# Swapping side chains on a nanobody against a STAS-like domain

The target was a STAS-like domain-containing protein from Lactobacillaceae, possibly one domain of a longer chain.

Target sequence: MKKIELSFDSSLRGLVGFSYGKENFKEQVENQVNSNFDEEIEIIFPDNITRIASSFTQGFFNKLISTYGYYDVIKHVTVKTQSDGLTRRVFKGLE

Starting nanobody: EVQLVESGGGVVQPGGSLRLSCVASRIIVETNIMAWYRQTPGNQRDWLATIVSESSKDYADSVKGRFTVSRDNAKNTVYLQMNSLRPEDTALYYCRDITFNYWGQGTLVTVSS

Predicted structure:
């Protein structure tokens, strides 16, 4: 399993916006994902992030989902956040 | 601590049926994405089925039409109904909470004549 620790400004508390999500995937994740998507990945949000809007989540995972499909993405991706509730909301944002 | 406890495995003849159960504690199956996998000795775990909701389910081609995933939210339990079992379905069957990445201990299914 490959761990990808996301980085954001330490004063930032919430993540919002489809385009912002897409940019962060491109900048922080895309170059670490194998071309075959055959390795499980763990996406780690830093503890200062307490809110993640569904718009951000949809943008962030857009390329993976459009390339591999929703069901393949959710079984190969683990998400870690500062709480179980926030992690659940990230997954709910993709439904 | 989260626990996923599979049960319902056993020995069955080819063509038979079994229903596996996965009882969850300290997570809520209704709000989480749940899945079933199986493993034969010396091999990686094979994905079989995912349930996101009663209207959102996915199946591996090898089991589509024979296996059905469902859940009973009142019992906090996920099921795998396995019909038309074949010897190649012999494996250790695991329940997984995809949302938080937890695994059960597995229940053994043996299909033999």
């Amino acid at each position: 399993m490959k761990k990808i620790e996301l980085s954001f400004d330490s004063s930032l508390r919430g993540l919002v916006g489809f385009s912002y999500g897409k940019e962060n995937f491109k900048e922080q994740v895309e170059n670490q994902v194998n071309s075959n998507f055959d390795e499980e990945i763990e996406i780690i949000f830093p503890d200062n992030i307490t809110r993640i809007a569904s718009s951000f989540t949809q943008g962030f995972f857009n390329k993976l989902i459009s390339t591999y499909g929703y069901y393949d993405v959710i079984k190969h991706v683990t998400v870690k956040t500062q709480s179980d509730g926030l992690t659940r909301r990230v997954f709910k944002g993709l439904e | 601590e989260v626990q996923l406890v599979e049960s319902g495995g056993g020995v069955v003849q080819p063509g038979g049926s079994l229903r596996l159960s996965c009882v969850a504690s300290r997570i809520i199956v209704e709000t989480n994405i749940m899945a079933w996998y199986r493993q034969t000795p010396g091999n990686q775990r094979d994905w079989l089925a995912t349930i996101v909701s009663e209207s959102s389910k996915d199946y591996a081609d090898s089991v589509k039409g024979r296996f059905t995933v469902s859940r009973d939210n009142a019992k906090n339990t996920v099921y795998l109904q396995m019909n038309s079992l074949r010897p190649e379905d012999t494996a250790l069957y695991y329940c997984r909470d995809i949302t938080f990445n937890y695994w059960g201990q597995g229940t053994l299914v043996t299909v033999s004549s």

The target site lay mostly on helices, which supplied Tyr70, Tyr71, Ile74, Lys75, Asp84, Thr87, Arg88 and Phe91. Strand residue Thr78 and loop residues Glu40 and Glu95 completed it. Numbering runs sequentially along each chain, with no antibody scheme.

Every structure and binding effect here came from computational prediction, and none was measured. Each variant was built on and compared with the incumbent, the best design up to that point.

## 1. F100Y

The binder's Phe100, in CDR3, packed against the target's Asp84, Thr87 and Arg88. Binding-wise, the F100Y variant was predicted to be severely impaired, and it was dropped. It had no reliable docking position. Tyrosine adds only a hydroxyl, so this spot may have lacked room or a partner for that group.

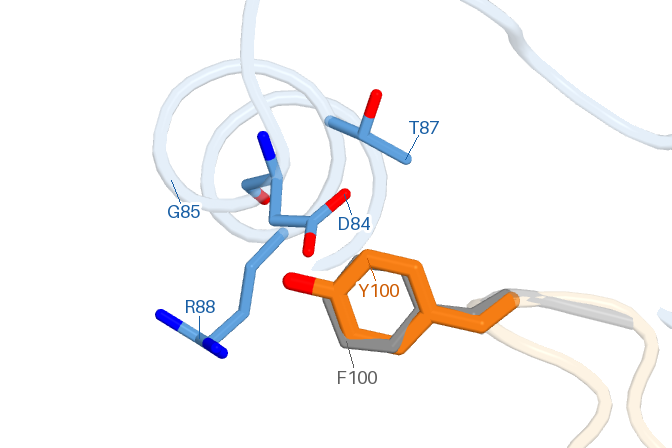
F100Y overlaid on the incumbent's pose near Asp84, Thr87 and Arg88, with the old side chain gray, the new one orange and target residues blue. The close-ups each come from a single predicted structure, whose polar contacts are dashed; the description keeps to bonds found in a majority of the models.

## 2. N32Y+S56E+F100Y

The binder's Asn32 (CDR1) and Ser56 (CDR2) hydrogen-bonded to the target's Arg88 and Tyr71, respectively, while Phe100 lay against Asp84, Thr87 and Arg88. With these swaps, the nanobody was expected to grip far worse than the incumbent. Its placement was uncertain. F100Y had been damaging alone, so little could be learned about the other two.

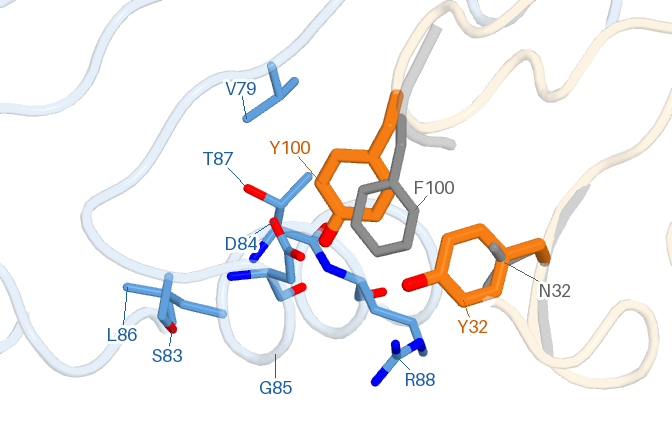
F100Y and N32Y overlaid on the incumbent's pose near the target's Asp84, Thr87 and Arg88.

## 3. T50R+T99F+F100L

The binder's Thr50 (CDR2) grazed the target's Tyr71 and Ile74, and Thr99 (CDR3) grazed Thr87, Arg88 and Phe91. Phe100 packed next door. The model returned greatly impaired binding, and the incumbent stayed. No dependable complex emerged. Replacing small threonines with bulky residues could have crowded the interface, but no swap was isolated.

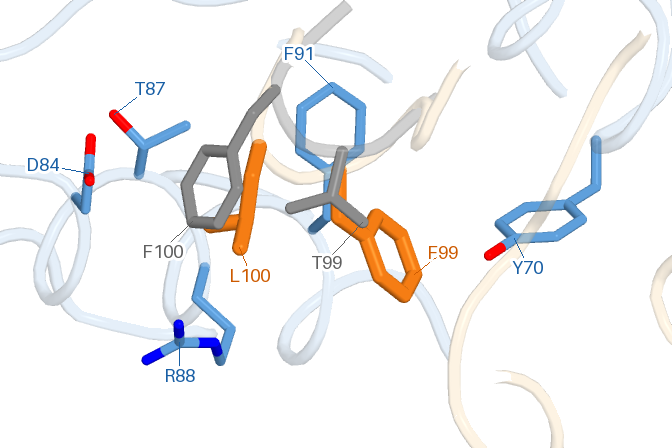
T99F and F100L with the target's Asp84, Thr87, Arg88 and Phe91.

## 4. V52L

The binder's Val52, in CDR2, rested on the target's Tyr70 and Glu95. Against the incumbent, V52L computed as strongly negative for binding and was discarded. The model could not settle on a pose. Leucine is also hydrophobic but reaches farther, which suggested a tight limit on size or shape.

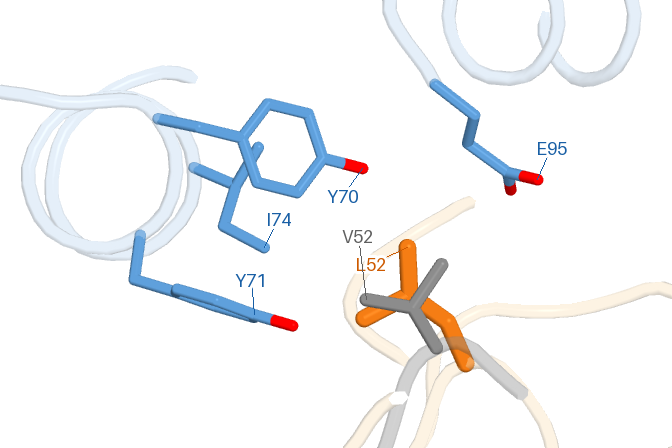
V52L with the target's Tyr70, Tyr71, Ile74 and Glu95.

## 5. N101D

The binder's Asn101, in CDR3, only brushed the target's Met1 and Thr78. Built into the incumbent, N101D loosened predicted binding drastically and was not kept. The docking became unreliable. The swap preserves shape while adding negative charge, but such faint contacts did not explain so large a loss.

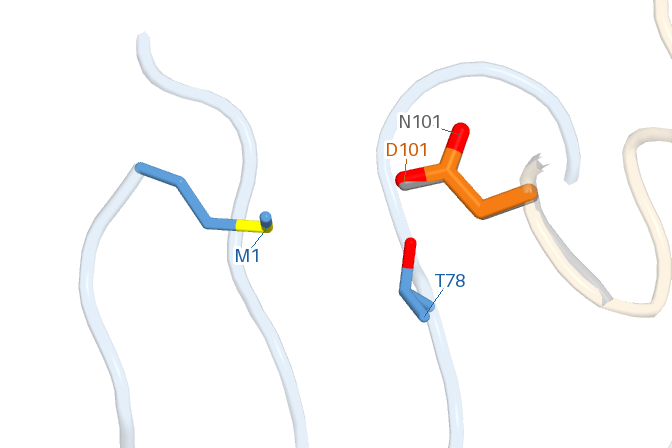
N101D overlaid on the incumbent's pose near the target's Met1 and Thr78.

## 6. D58W

The binder's Asp58, in CDR2, packed against the target's Tyr71. With D58W, modelled binding moved steeply downward, leaving the incumbent in place. No trustworthy pose remained. Tryptophan can stack on tyrosine, but here it may have been too large, or the carboxylate may have been needed.

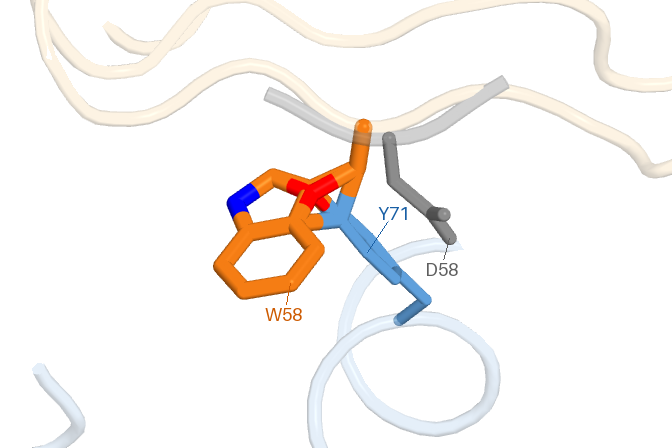
D58W beside the target's Tyr71.

## 7. D58F+I98Y+F100W

The binder's Asp58 met the target's Tyr71, Ile98 (CDR3) packed on Ile74 and Lys75, and Phe100 covered Asp84, Thr87 and Arg88. Predicted binding was badly impaired, and the variant was set aside. It could not be placed with confidence. All three side chains grew, making crowding plausible without singling out a culprit.

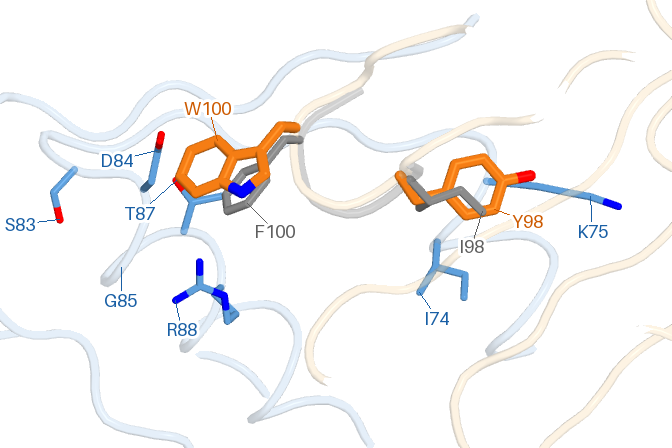
I98Y and F100W overlaid on the incumbent's pose near the target's Ile74, Lys75, Asp84, Thr87 and Arg88.

## 8. T50V+S56Y+F100K

The binder's Thr50 skimmed the target's Tyr71 and Ile74, Ser56 hydrogen-bonded to Tyr71, and Phe100 leaned on Asp84, Thr87 and Arg88. With these swaps, the modelled grip was much weaker than the incumbent's, and none was retained. The binding geometry was unresolved. A lysine near the positive Arg88, or a ring in place of the small serine, could each have contributed.

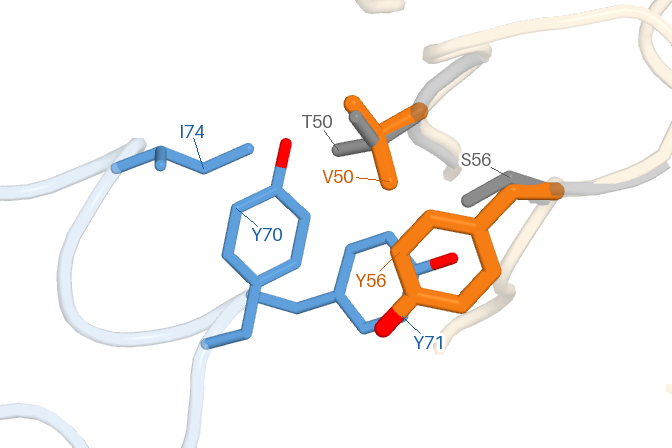
S56Y and T50V overlaid on the incumbent's pose near the target's Tyr70, Tyr71 and Ile74.

## 9. D58Y+T99I+F100H

The binder's Asp58 sat against the target's Tyr71, Thr99 lightly touched Thr87, Arg88 and Phe91, and Phe100 packed on Asp84, Thr87 and Arg88. The prediction was heavily impaired binding, so the starting design remained the incumbent. No credible pose was found. Extra bulk at 58 and extra polarity at 100 echoed earlier losses, though their effects could not be separated.

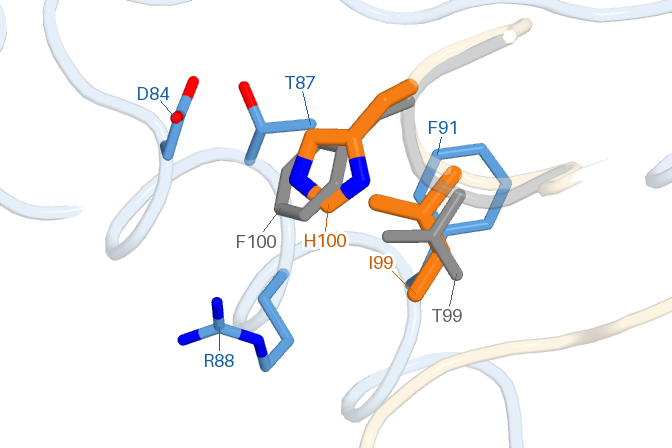
T99I and F100H overlaid on the incumbent's pose near the target's Asp84, Thr87, Arg88 and Phe91.

## 10. F100L

This swap changed only the binder's Phe100, which contacted the target's Asp84, Thr87 and Arg88. The computed outcome was positive for binding, and F100L became the incumbent.

Leu100 packed on Asp84 and Thr87. Elsewhere, the binder's Arg96 lost its hydrogen bond to the target's Lys75 backbone, and Ile98 stopped packing on Ile74. Those losses did not explain a gain, but a smaller nonpolar side chain perhaps fitted the helix more easily. The result also pointed to T50R, T99F or their combination as the trouble in variant 3.

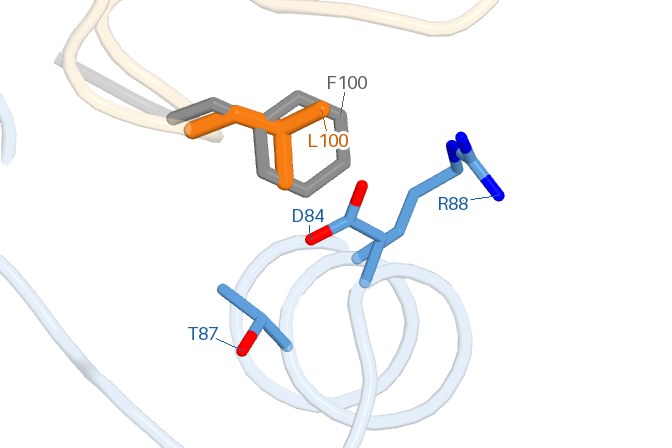
F100L with the target's Asp84, Thr87 and Arg88.

## 11. N32D

The binder's Asn32 hydrogen-bonded to the target's Arg88. Added to the incumbent, N32D tightened predicted binding and was carried forward with F100L.

Asp32 formed a salt bridge with Arg88, and the backbone of the binder's Lys57 gained a hydrogen bond to the target's Tyr71. Aspartate has nearly the shape of asparagine, so it probably added charge attraction without disturbing the fit.

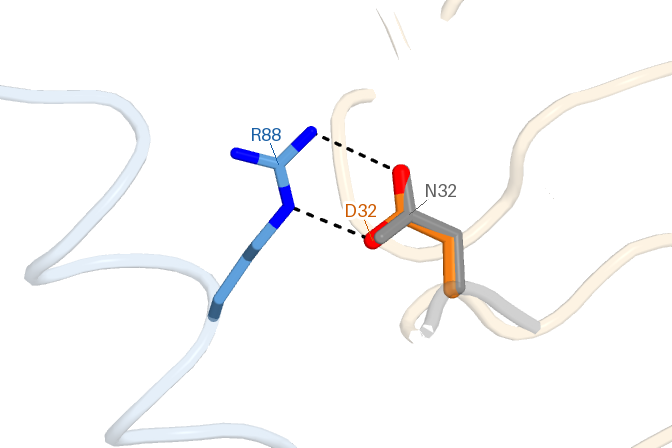
N32D beside the target's Arg88.

## 12. S56V

The binder's Ser56 hydrogen-bonded to the target's Tyr71. With S56V, computed binding went down, and the serine was kept. Val56 packed on Tyr71 but had no hydroxyl to offer, and the Lys57 backbone bond disappeared too. Nonpolar contact apparently did not repay the lost hydrogen bonds.

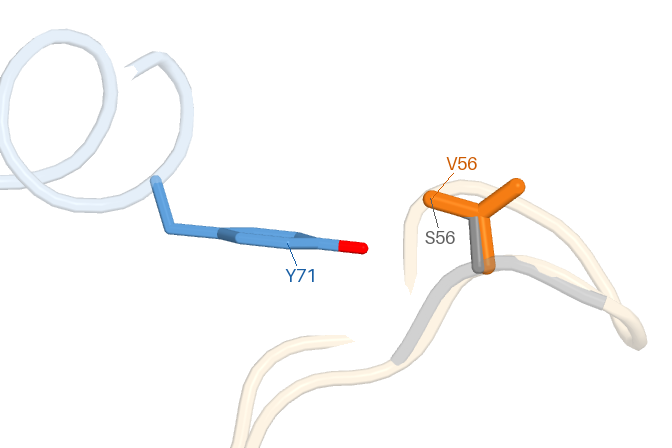
S56V beside the target's Tyr71.

## 13. I28D+V29I+T31D

In the binder's CDR1, Ile28 and Thr31 only brushed the target's Arg88 at this stage, and Val29 had no persistent target contact. Predicted binding improved, and all three swaps joined the incumbent.

Asp28 made a hydrogen bond to Arg88 involving the backbone, while neither Ile29 nor Asp31 touched the target consistently. More negative charge near the arginine may have helped, as may a change in loop shape. No single swap could take the credit.

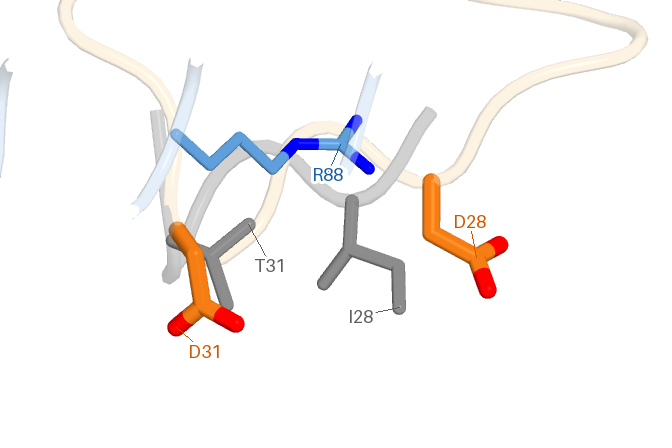
I28D and T31D near the target's Arg88.

## 14. V52N

The binder's Val52 packed on the target's Tyr70 and Glu95. With V52N, the nanobody was predicted to grip worse, and the valine stayed.

Asn52 only skimmed Tyr70, Tyr71 and Glu95. The binder's Thr50 now packed on Tyr71, but its Glu54 came close to the target's Glu95, a pairing of like charges. Together with V52L, this suggested that the position needed a side chain both compact and nonpolar.

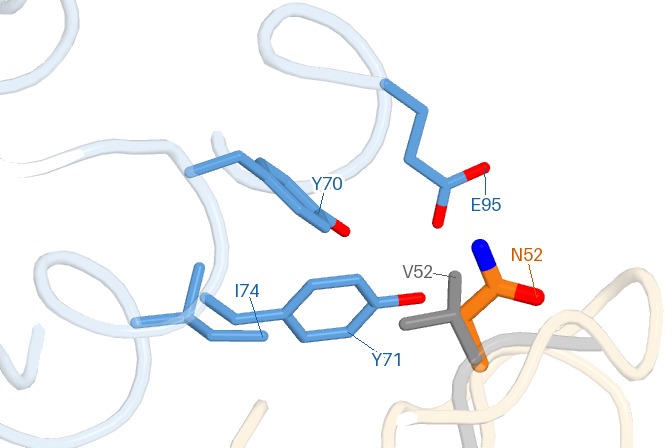
V52N with the target's Tyr70, Tyr71, Ile74 and Glu95.

## 15. D58L

The binder's Asp58 still lay against the target's Tyr71. The model indicated impaired binding for D58L, and it was not adopted.

Leu58 also packed on Tyr71, but the binder's Ile33 lost its packing on the target's Phe91, as did Val52 on Tyr70. As with tryptophan, a larger, more hydrophobic residue seemed to unsettle the wider fit.

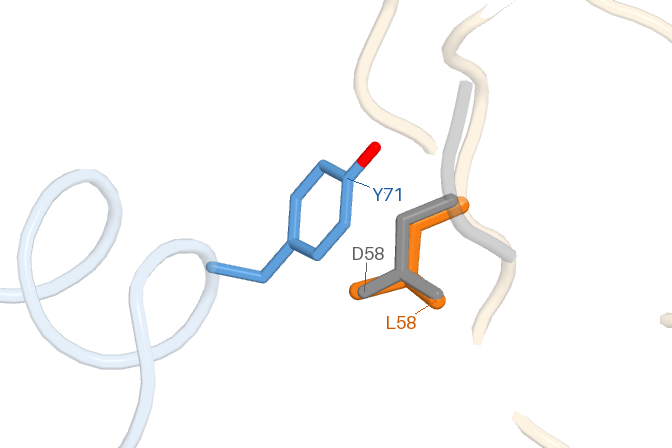
D58L beside the target's Tyr71.

## 16. L100D

In the incumbent, the binder's Leu100 now touched the target's Arg88 as well as Asp84 and Thr87. L100D computed as sharply negative for binding, so the leucine remained. No convincing pose survived. Although Arg88 was nearby, aspartate gave up nonpolar surface and probably put a negative charge beside Asp84.

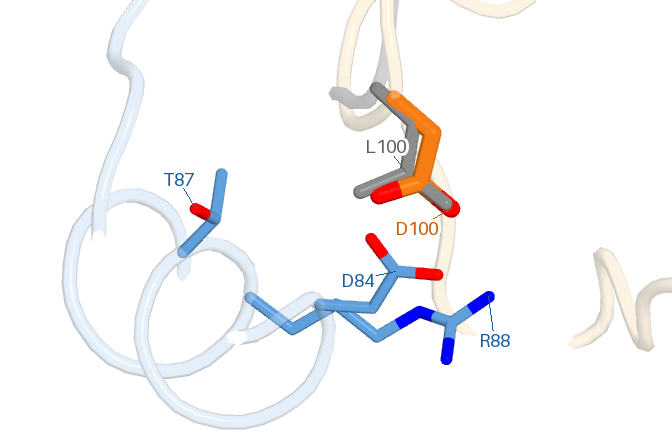
L100D overlaid on the incumbent's pose near the target's Asp84, Thr87 and Arg88.

## The best design

The overall best was variant 13, carrying I28D+V29I+T31D+N32D+F100L. It was predicted to bind far better than the start, with a confidently modelled interface.

Final sequence: EVQLVESGGGVVQPGGSLRLSCVASRIDIEDDIMAWYRQTPGNQRDWLATIVSESSKDYADSVKGRFTVSRDNAKNTVYLQMNSLRPEDTALYYCRDITLNYWGQGTLVTVSS

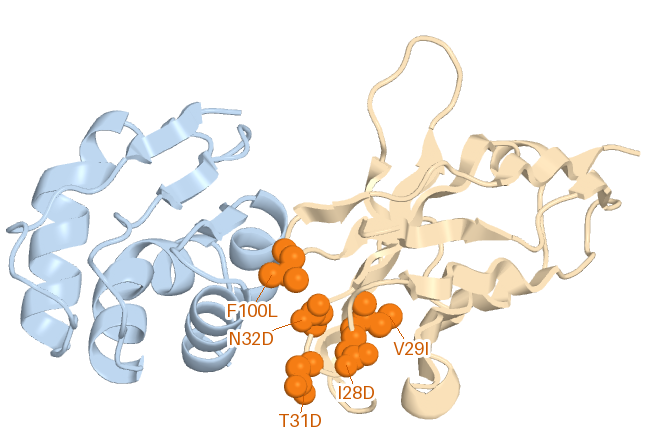
The final complex, with the target pale blue, the binder pale orange and side chains that differ from the start as orange spheres.

## What this target wants

The predictions favored negative charge in CDR1 facing the target's Arg88. The binder's Asp32 supplied a salt bridge, the best-supported piece of this lesson, while Asp28 added a backbone hydrogen bond as part of a joint change.

At binder position 100, they favored a medium-sized nonpolar side chain against the target's Asp84, Thr87 and Arg88. Leucine outperformed phenylalanine, whereas tyrosine and aspartate fared far worse.

Around the target's Tyr70 and Tyr71, they favored small binder residues: Val52 for packing, Ser56 for hydrogen bonding, and Asp58 over leucine or tryptophan.

Other binder residues completed the modelled interface. Ile33 packed on the target's Ile74 and Phe91, framework Trp47 and Ile98 on Lys75, Thr99 on Arg88 and Phe91, and Asn101 on Thr78. Arg96 formed a salt bridge with Glu40. Of these, only position 101 was varied alone, so the others' preferences remained open.

The predictions argued against added bulk at binder positions 52 and 58, polar groups at 52 and 100, removal of the Ser56 hydroxyl, and aspartate at 101. Every variant that introduced a new aromatic side chain did much worse, though many carried other swaps too.